Designing a nanobody against translation initiation factor IF-1

The target was IF-1 from Candidatus Absconditabacteria, or possibly one domain of it: MSNQDAIVVEGVVEKILGGGDYQIKIDDMDMVVKAYASGKIKKNNIKIIEGDRVQVELNEYDPQKGRIIYRSNISK

The starting binder was a 121-residue nanobody: QVQLQESGGGLVQAGGSLRLSCAASGRTSSIYLMGWFRQAPGKEREFVAAIVLKVGITNYADSVKGRFTISRDNAKNTVYLQMNSLKPEDTAVYYCAALVPQPGRPATYYWGQGTQVTVSS

The predicted pose of the binder on its target:
Amino acid sequence: MSNQDAIVVEGVVEKILGGGDYQIKIDDMDMVVKAYASGKIKKNNIKIIEGDRVQVELNEYDPQKGRIIYRSNISK
Amino acid sequence: QVQLQESGGGLVQAGGSLRLSCAASGRTSSIYLMGWFRQAPGKEREFVAAIVLKVGITNYADSVKGRFTISRDNAKNTVYLQMNSLKPEDTAVYYCAALVPQPGRPATYYWGQGTQVTVSS
Repeated sequence: MSNQDAIVVEGVVEKILGGGDYQIKIDDMDMVVKAYASGKIKKNNIKIIEGDRVQVELNEYDPQKGRIIYRSNISK
Repeated sequence: QVQLQESGGGLVQAGGSLRLSCAASGRTSSIYLMGWFRQAPGKEREFVAAIVLKVGITNYADSVKGRFTISRDNAKNTVYLQMNSLKPEDTAVYYCAALVPQPGRPATYYWGQGTQVTVSS
């Protein structure tokens, strides 16, 4: 067991909540997580919209909260 | 690899109580979180409760807060779901799930086979 491994899950942006927060539906577990964009996402001017696929680093103390660390490259 | 076995499902009258168990086997030291989900006929599977095994922090769906309690026995690699004040709308197949982190990629979920809970009015 790694004592420093991030807990990363994948999901889809279900709703933009305002105030910099997003509602993410996590794959396979039909669990909803409230997440904010990471500093790297913001620094790179990556805009996150409903329907985007994302990777979310879960809060180790509250698995229904997290941080968006990656947006999948969707070429639709 | 992780295997999960649920038990404790059954038929109960509304207002009653039932306790579900989920025993984990295999590479259990790698499990970060265990939880319970449920699926009623014709409905999508929904989150019920989860516990972070290392720290004991819990989360519940709004529909079960105050009625259901998730707990753990780390020595037995087992989690429990105590269901009180049961309602007919709690009728579902209840699945245990385990979340296992992966190096450099998203965590993997493992699922049990499910146990039926039926709440009669």

The site combined the target's strand residues Ile7 to Glu10, a stretch from Asp28 to Met31, and a loop from Glu60 to Gln64. The nanobody's CDR3 lay along the strand, CDR1 and CDR2 met the loop, and framework phenylalanines touched the two methionines. Numbering is sequential along each chain, not by antibody convention.

Every structure and binding effect here came from computation, not measurement. Each trial mutated the nanobody and was compared with the incumbent, the best design up to then.

Trial 1. Ile57 to Thr in CDR2 came with Gln102 to Thr in CDR3. Ile57 had rested against the target's Tyr61, while Gln102 had no steady contact. Predicted affinity was essentially unchanged, and the starting design remained the incumbent. Thr57 hydrogen-bonded to the Tyr61 backbone, perhaps making up for lost nonpolar contact, and Thr102 stayed free.

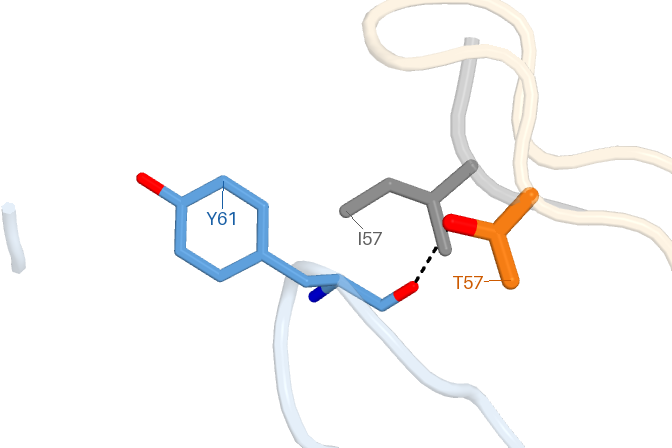
Ile57 to Thr beside the target's Tyr61, with the old side chain gray, the new one orange and target residues blue. Each close-up shows one of several predicted models, with close polar atoms joined by dashes; some don't hold up in repeat predictions, and the text doesn't count them.

Trial 2. Tyr32 to Leu in CDR1 was paired with Val52 to Gly in CDR2. The tyrosine had touched the target's Ile7 and Glu60, hydrogen-bonding to the latter's backbone, and the valine had touched Pro63. The predicted effect was negative, and no reliable pose emerged. Shrinking two contact residues probably removed too much surface, though their shares could not be separated.

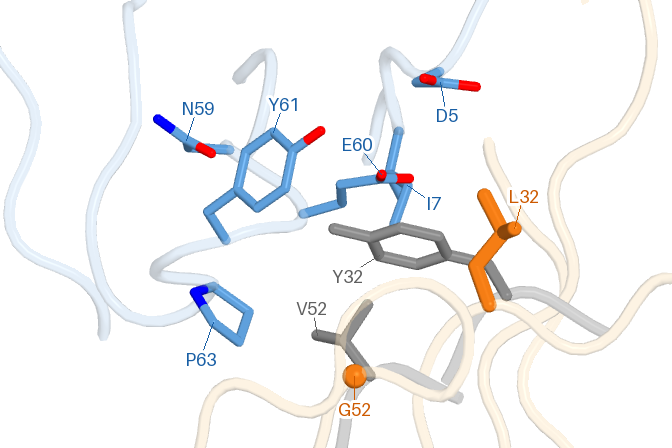
Tyr32 to Leu and Val52 to Gly, with target residues including Ile7, Glu60 and Pro63.

Trial 3. Tyr32 to Phe removed only the hydroxyl from that same ring beside the target's Ile7 and Glu60. The predicted gain was large, and this design became the incumbent. The pose shifted, and Phe32 lost the hydrogen bond but added the target's Leu58 and Pro63 to its contacts. Binder Lys54 now reached Glu60 and Tyr61, while Phe47 traded Met31 for Met29. Without a hydroxyl to satisfy, the ring could probably settle further into this nonpolar patch.

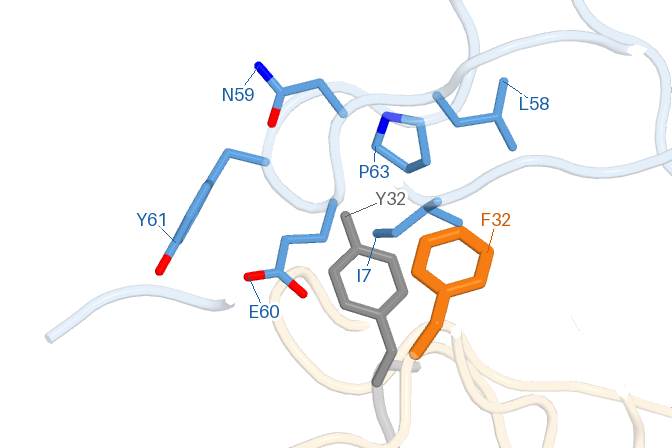
Tyr32 to Phe among target residues including Ile7, Leu58, Glu60 and Pro63.

Trial 4. Leu33 to Lys changed a CDR1 residue that now lay against the target's Met29. Predicted affinity was lower. The lysine touched both Met29 and Met31, and other binder residues gathered around Met29, but placing a charge between methionines probably cost more than those contacts returned.

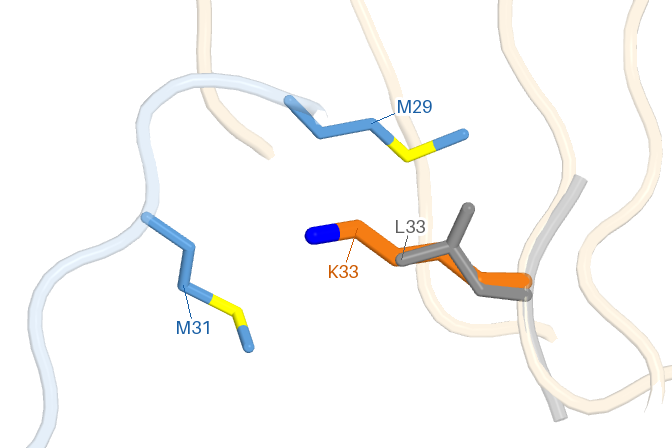
Leu33 to Lys beside the target's Met29 and Met31.

Trial 5. Phe32 to Tyr was combined with Ile57 to Val. Phe32 had contacted the target's Ile7, Leu58, Glu60 and Pro63, and Ile57 had touched Pro63 and Gln64. The result was a predicted loss. In a shifted pose, Tyr32 hydrogen-bonded to the backbone of the target's Asn59 and Glu60 but left Leu58 and Pro63, while Val57 moved to Tyr61. This fitted trial 3's preference for a bare ring, although the valine may have contributed.

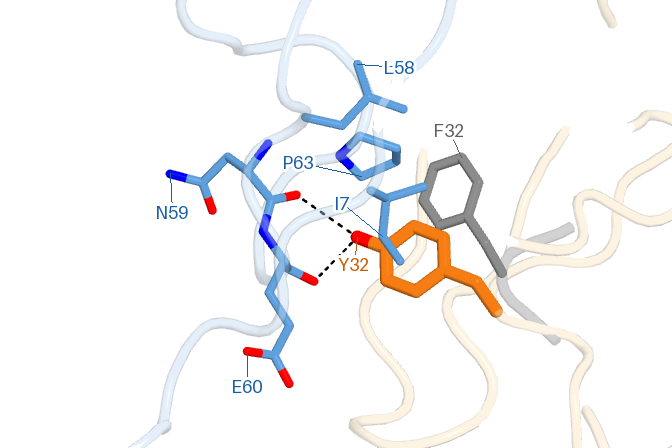
Phe32 to Tyr near the target's Ile7, Leu58, Asn59, Glu60 and Pro63.

Trial 6. Leu33 to Ile came with Ala107 to Gln in CDR3. Leu33 had touched the target's Met29, and Ala107 had made a backbone-to-backbone hydrogen bond with Val8. Predicted affinity came out lower. The pose moved, with Ile33 reaching both methionines and Gln107 touching Val9 and Glu10 and bonding to the Glu10 backbone. The bond to Val8 disappeared, so disturbed strand pairing was a plausible cause, though neither mutation was tested alone.

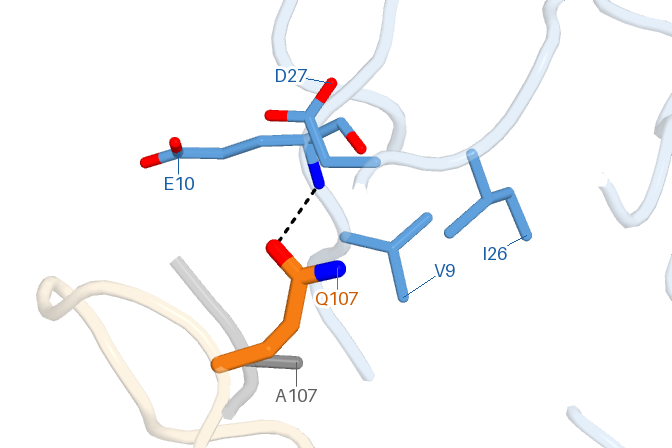
Ala107 to Gln near the target's Val9 and Glu10, with the old binder laid onto the new pose.

Trial 7. Val52 to Asp accompanied Pro101 to Val in CDR3. These residues had sat against the target's Pro63 and Ile7, respectively. The predicted effect was strongly negative, and the complex could not be placed with confidence. A carboxylate may have suited the nonpolar Pro63 poorly, but the change in CDR3 could also have mattered.

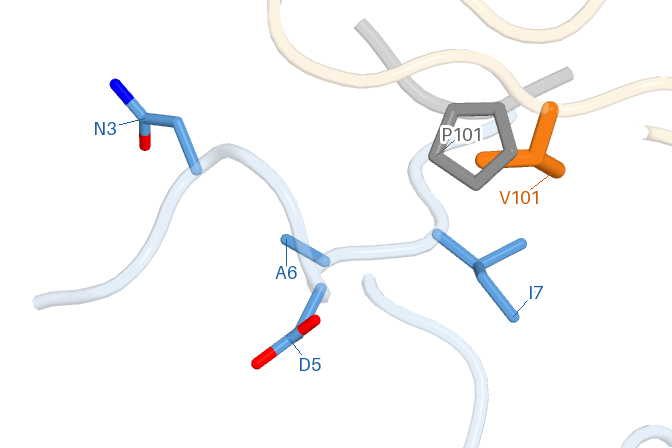
Pro101 to Val near the target's Asn3, Asp5, Ala6 and Ile7.

Trial 8. Pro106 to Leu and Tyr109 to Trp both altered CDR3. The proline had touched the target's Val8, Glu10 and Gln55, and the tyrosine had touched Asp28. Predicted affinity was higher, and the pair joined the incumbent. Leu106 kept the proline's partners and added Val9, while Trp109 hydrogen-bonded to Asp28 and extended to Met29. Larger hydrophobic side chains probably covered more of the site, though the gain belonged to the pair.

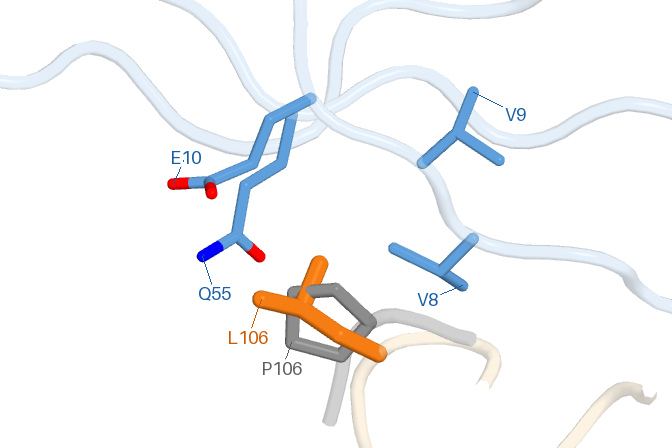
Pro106 to Leu beside the target's Val8, Val9, Glu10 and Gln55.

Trial 9. Lys54 to Ile and Asn59 to Tyr both altered CDR2. Lys54 had lain against the target's Glu60 and Tyr61, and Asn59 against Asp30 and Met31. There was a predicted gain, and both mutations were carried forward. Ile54 kept the same partners, while Tyr59 touched only Met31. The lysine had shown no salt bridge to Glu60, so a nonpolar replacement may have sacrificed little, and an aromatic ring generally suits methionine.

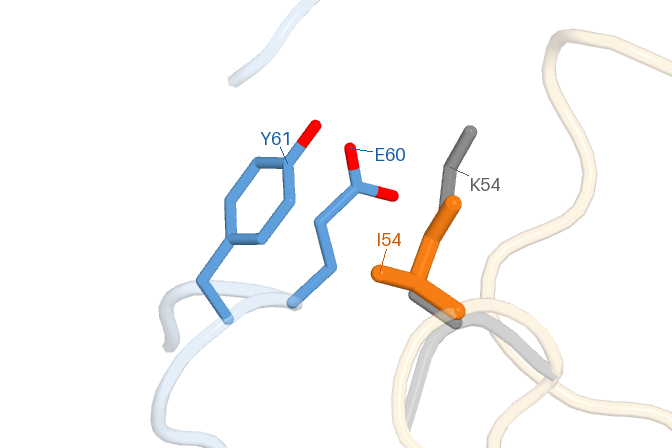
Lys54 to Ile beside the target's Glu60 and Tyr61.

Trial 10. Tyr59 to Lys was paired with Trp109 to Tyr. In the incumbent, these rings rested on the target's Met31 and Met29, respectively. Predicted affinity was far lower, with no trustworthy pose. Weakening both methionine contacts at once was a likely explanation.

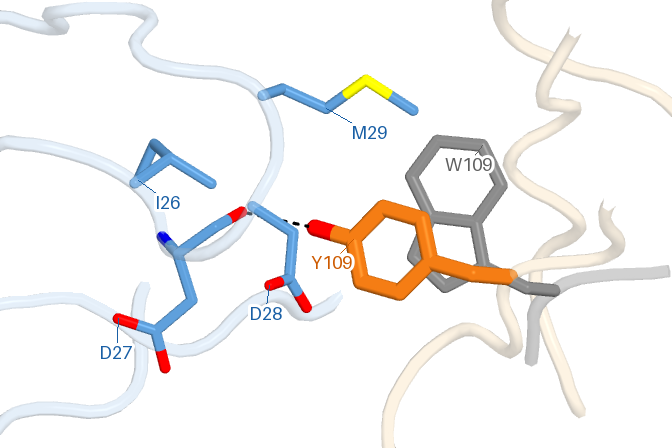
Trp109 to Tyr near the target's Ile26, Asp27, Asp28 and Met29.

Trial 11. Trp109 to Leu changed the contact with the target's Met29 on its own. The predicted effect was negative. Leu109 made no lasting contact, suggesting that this position needed the reach of the large ring as well as hydrophobicity.

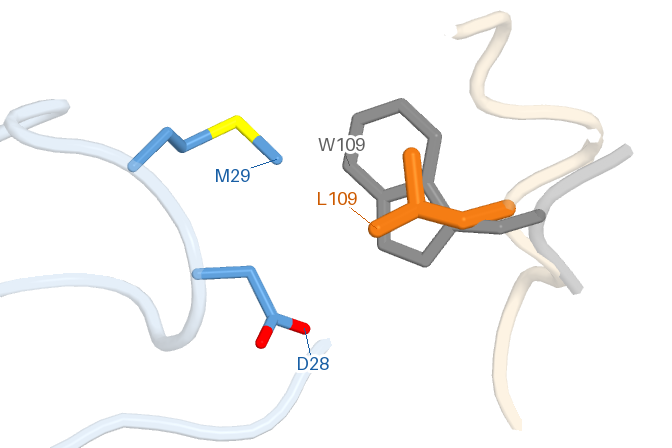
Trp109 to Leu near the target's Asp28 and Met29.

Trial 12. Leu33 to Ser came with Ala107 to Ser. The leucine had touched the target's Met29, and the alanine had paired with the Val8 backbone. A large predicted loss followed. Ser107 preserved that pairing and added a hydrogen bond to the same backbone, whereas Ser33 lost steady contact with the target. Uncovering Met29 seemed the likelier cause, though it was not isolated.

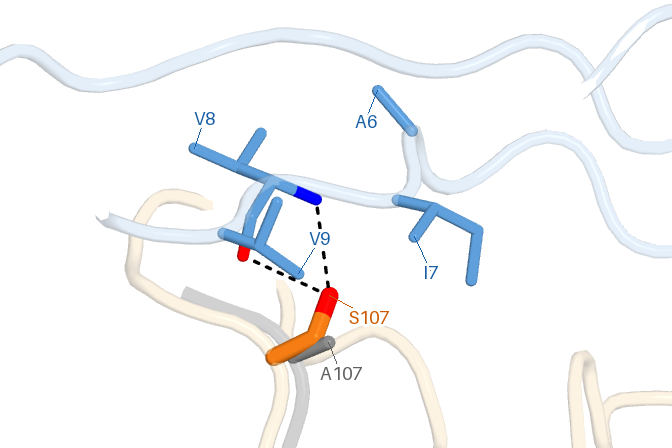
Ala107 to Ser alongside the target's Ala6, Ile7, Val8 and Val9.

Trial 13. Val55 to Asp replaced a CDR2 residue lying against the target's Tyr61 and Pro63. Predicted affinity was much lower. Asp55 only grazed Tyr61, and the binder's Leu33, Ile54 and Ile57 each lost a contact. A carboxylate was probably unwelcome on this nonpolar surface, especially with the acidic Glu60 nearby.

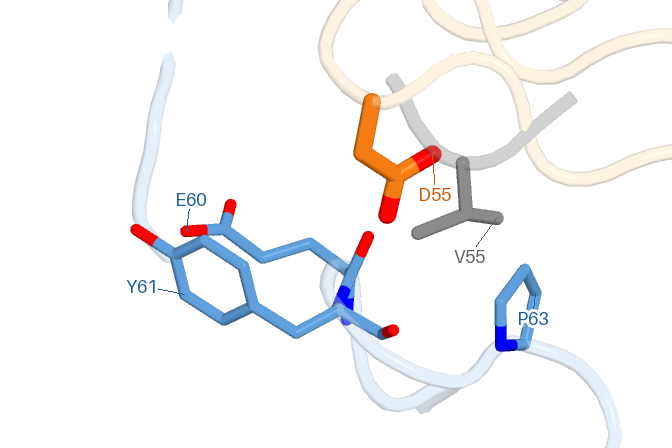
Val55 to Asp near the target's Glu60, Tyr61 and Pro63.

Trial 14. Arg27 to Met changed a CDR1 residue with no steady target contact. The predicted effect was neutral, and the incumbent stayed. Met27 was equally unengaged, which probably explained the indifference.

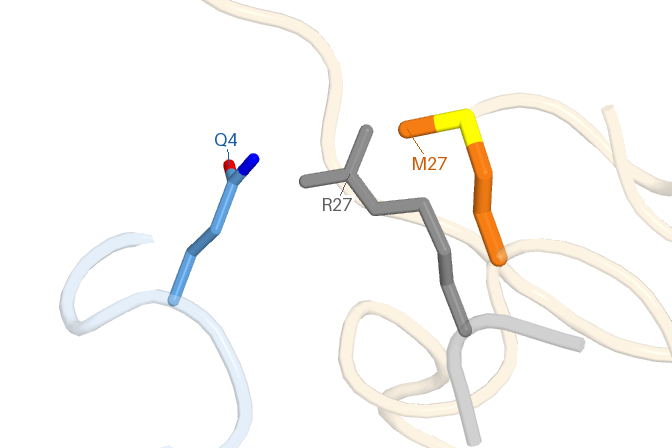
Arg27 to Met, shown with the target's Gln4.

Trial 15. Arg105 to Ser changed a CDR3 residue that only brushed the target's Val8. Predicted affinity held about level, and the mutation was not kept. Serine made the same glancing contact, so the long charged side chain had apparently contributed little.

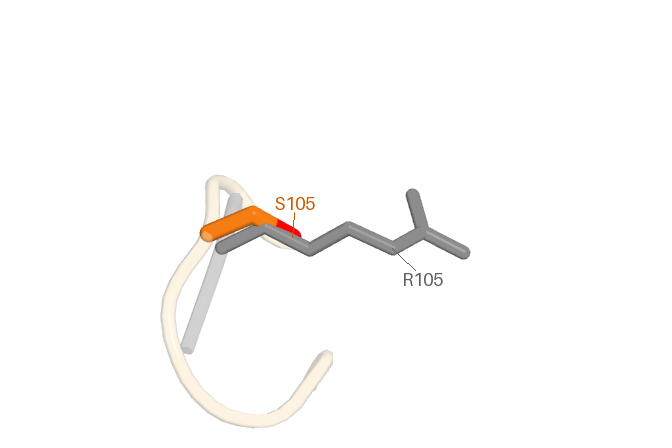
Arg105 to Ser, with no target residue close enough to be drawn.

Trial 16. Ile57 to Arg was combined with Pro101 to Leu. Ile57 had touched the target's Pro63 and Gln64, and Pro101 had touched Ile7. The predicted loss was large, and no dependable pose was found. Arginine may have been too bulky and polar beside Pro63, or leucine may have disturbed CDR3.

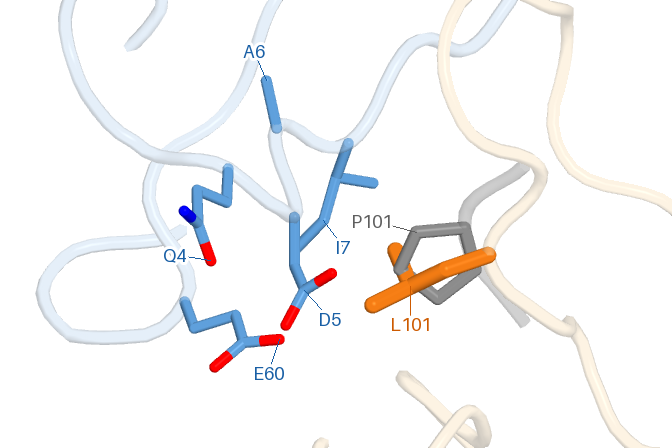
Pro101 to Leu near target residues including Ala6, Ile7 and Glu60.

Trial 17. Leu99 to Ile came with Gln102 to Asn, both in CDR3. Leu99 had lightly touched the target's Val9 and Met29, while Gln102 had no steady partner. The predicted effect was sharply negative. Ile99 sat more firmly against Met29 and Asn102 remained free, so the contacts did not explain the loss. Branching next to the backbone at position 99 might have altered the loop's shape.

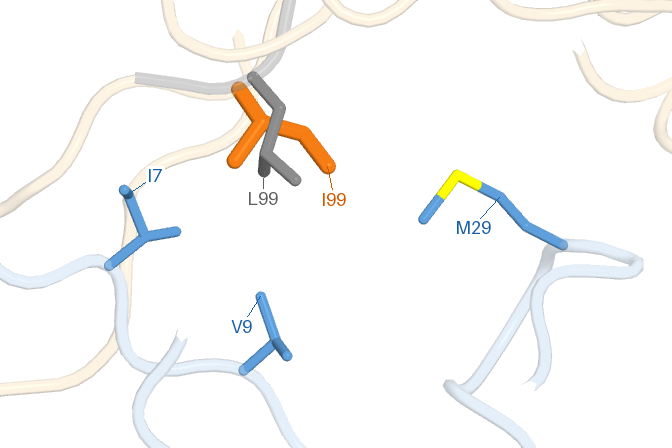
Leu99 to Ile near the target's Ile7, Val9 and Met29.

Trial 18. Pro101 to Phe was paired with Gln102 to Asn. Of the original two, only the proline touched the target, at Ile7. Predicted affinity was lower. Phe101 kept Ile7 and added Asp5, while Asn102 again had no partner. A bulky ring may have fitted poorly beside that acidic residue, although Asn102, shared with the previous trial, could not be cleared.

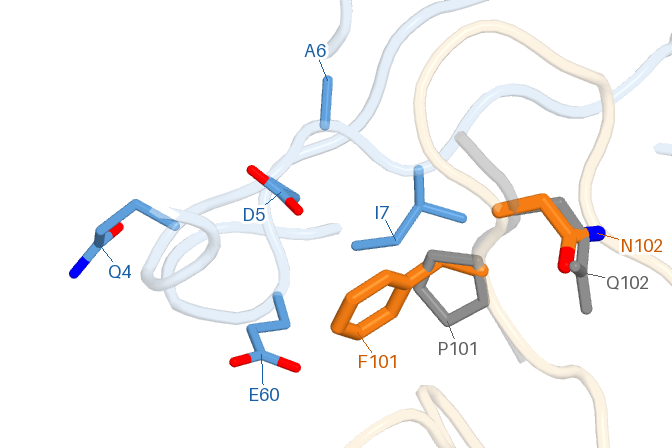
Pro101 to Phe and Gln102 to Asn, with target residues including Asp5 and Ile7.

Trial 19. Pro101 to Asn changed the contact with the target's Ile7 by itself. There was no appreciable predicted change, and the incumbent stood. Asn101 retained Ile7 and hydrogen-bonded to the backbone of Gln4 and Ala6, while binder Trp109 picked up Asp28. Proline was evidently not essential, perhaps because these bonds compensated for its rigidity.

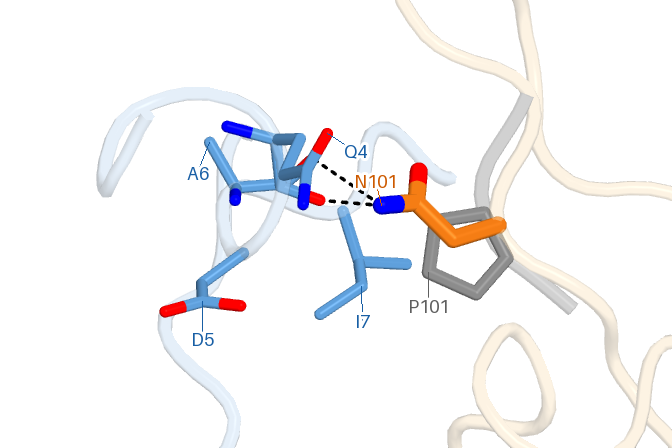
Pro101 to Asn beside the target's Gln4, Asp5, Ala6 and Ile7.

The best design overall came from trial 9 and carried Tyr32 to Phe, Lys54 to Ile, Asn59 to Tyr, Pro106 to Leu and Tyr109 to Trp. Its predicted affinity was far higher than at the start, and its interface was modelled with confidence.

Its sequence was: QVQLQESGGGLVQAGGSLRLSCAASGRTSSIFLMGWFRQAPGKEREFVAAIVLIVGITYYADSVKGRFTISRDNAKNTVYLQMNSLKPEDTAVYYCAALVPQPGRLATWYWGQGTQVTVSS

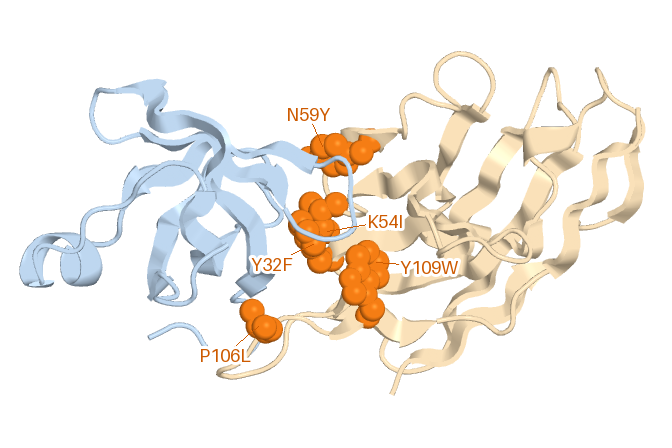
The whole final complex, with the target pale blue, the binder pale orange and side chains that differ from the start as orange spheres.

For this target, the predictions favored broad hydrophobic coverage. The clearest preference was phenylalanine at binder position 32, among the target's Ile7, Met31, Leu58, Glu60 and Pro63. Aliphatic residues at binder positions 52, 54, 55 and 57 covered the Glu60 to Gln64 loop. The target's Met29 was served by the binder's Leu33, Phe47 and large Trp109, and Met31 by Tyr59. Along the target's strand, the favored arrangement was Leu106 against Val8 to Glu10, Ala107 pairing with the Val8 backbone, and proline or asparagine at 101. Support for several of these choices came only from paired mutations.

The predictions argued against charge at binder positions 33 and 55, and less directly at 52, 57 and 59. They also disfavored shrinking the side chains that covered Met29, and exchanging nonpolar contact at position 32 for hydrogen bonds. Positions 27 and 105 tolerated the substitutions tried, while extra contacts alone did not ensure higher predicted affinity.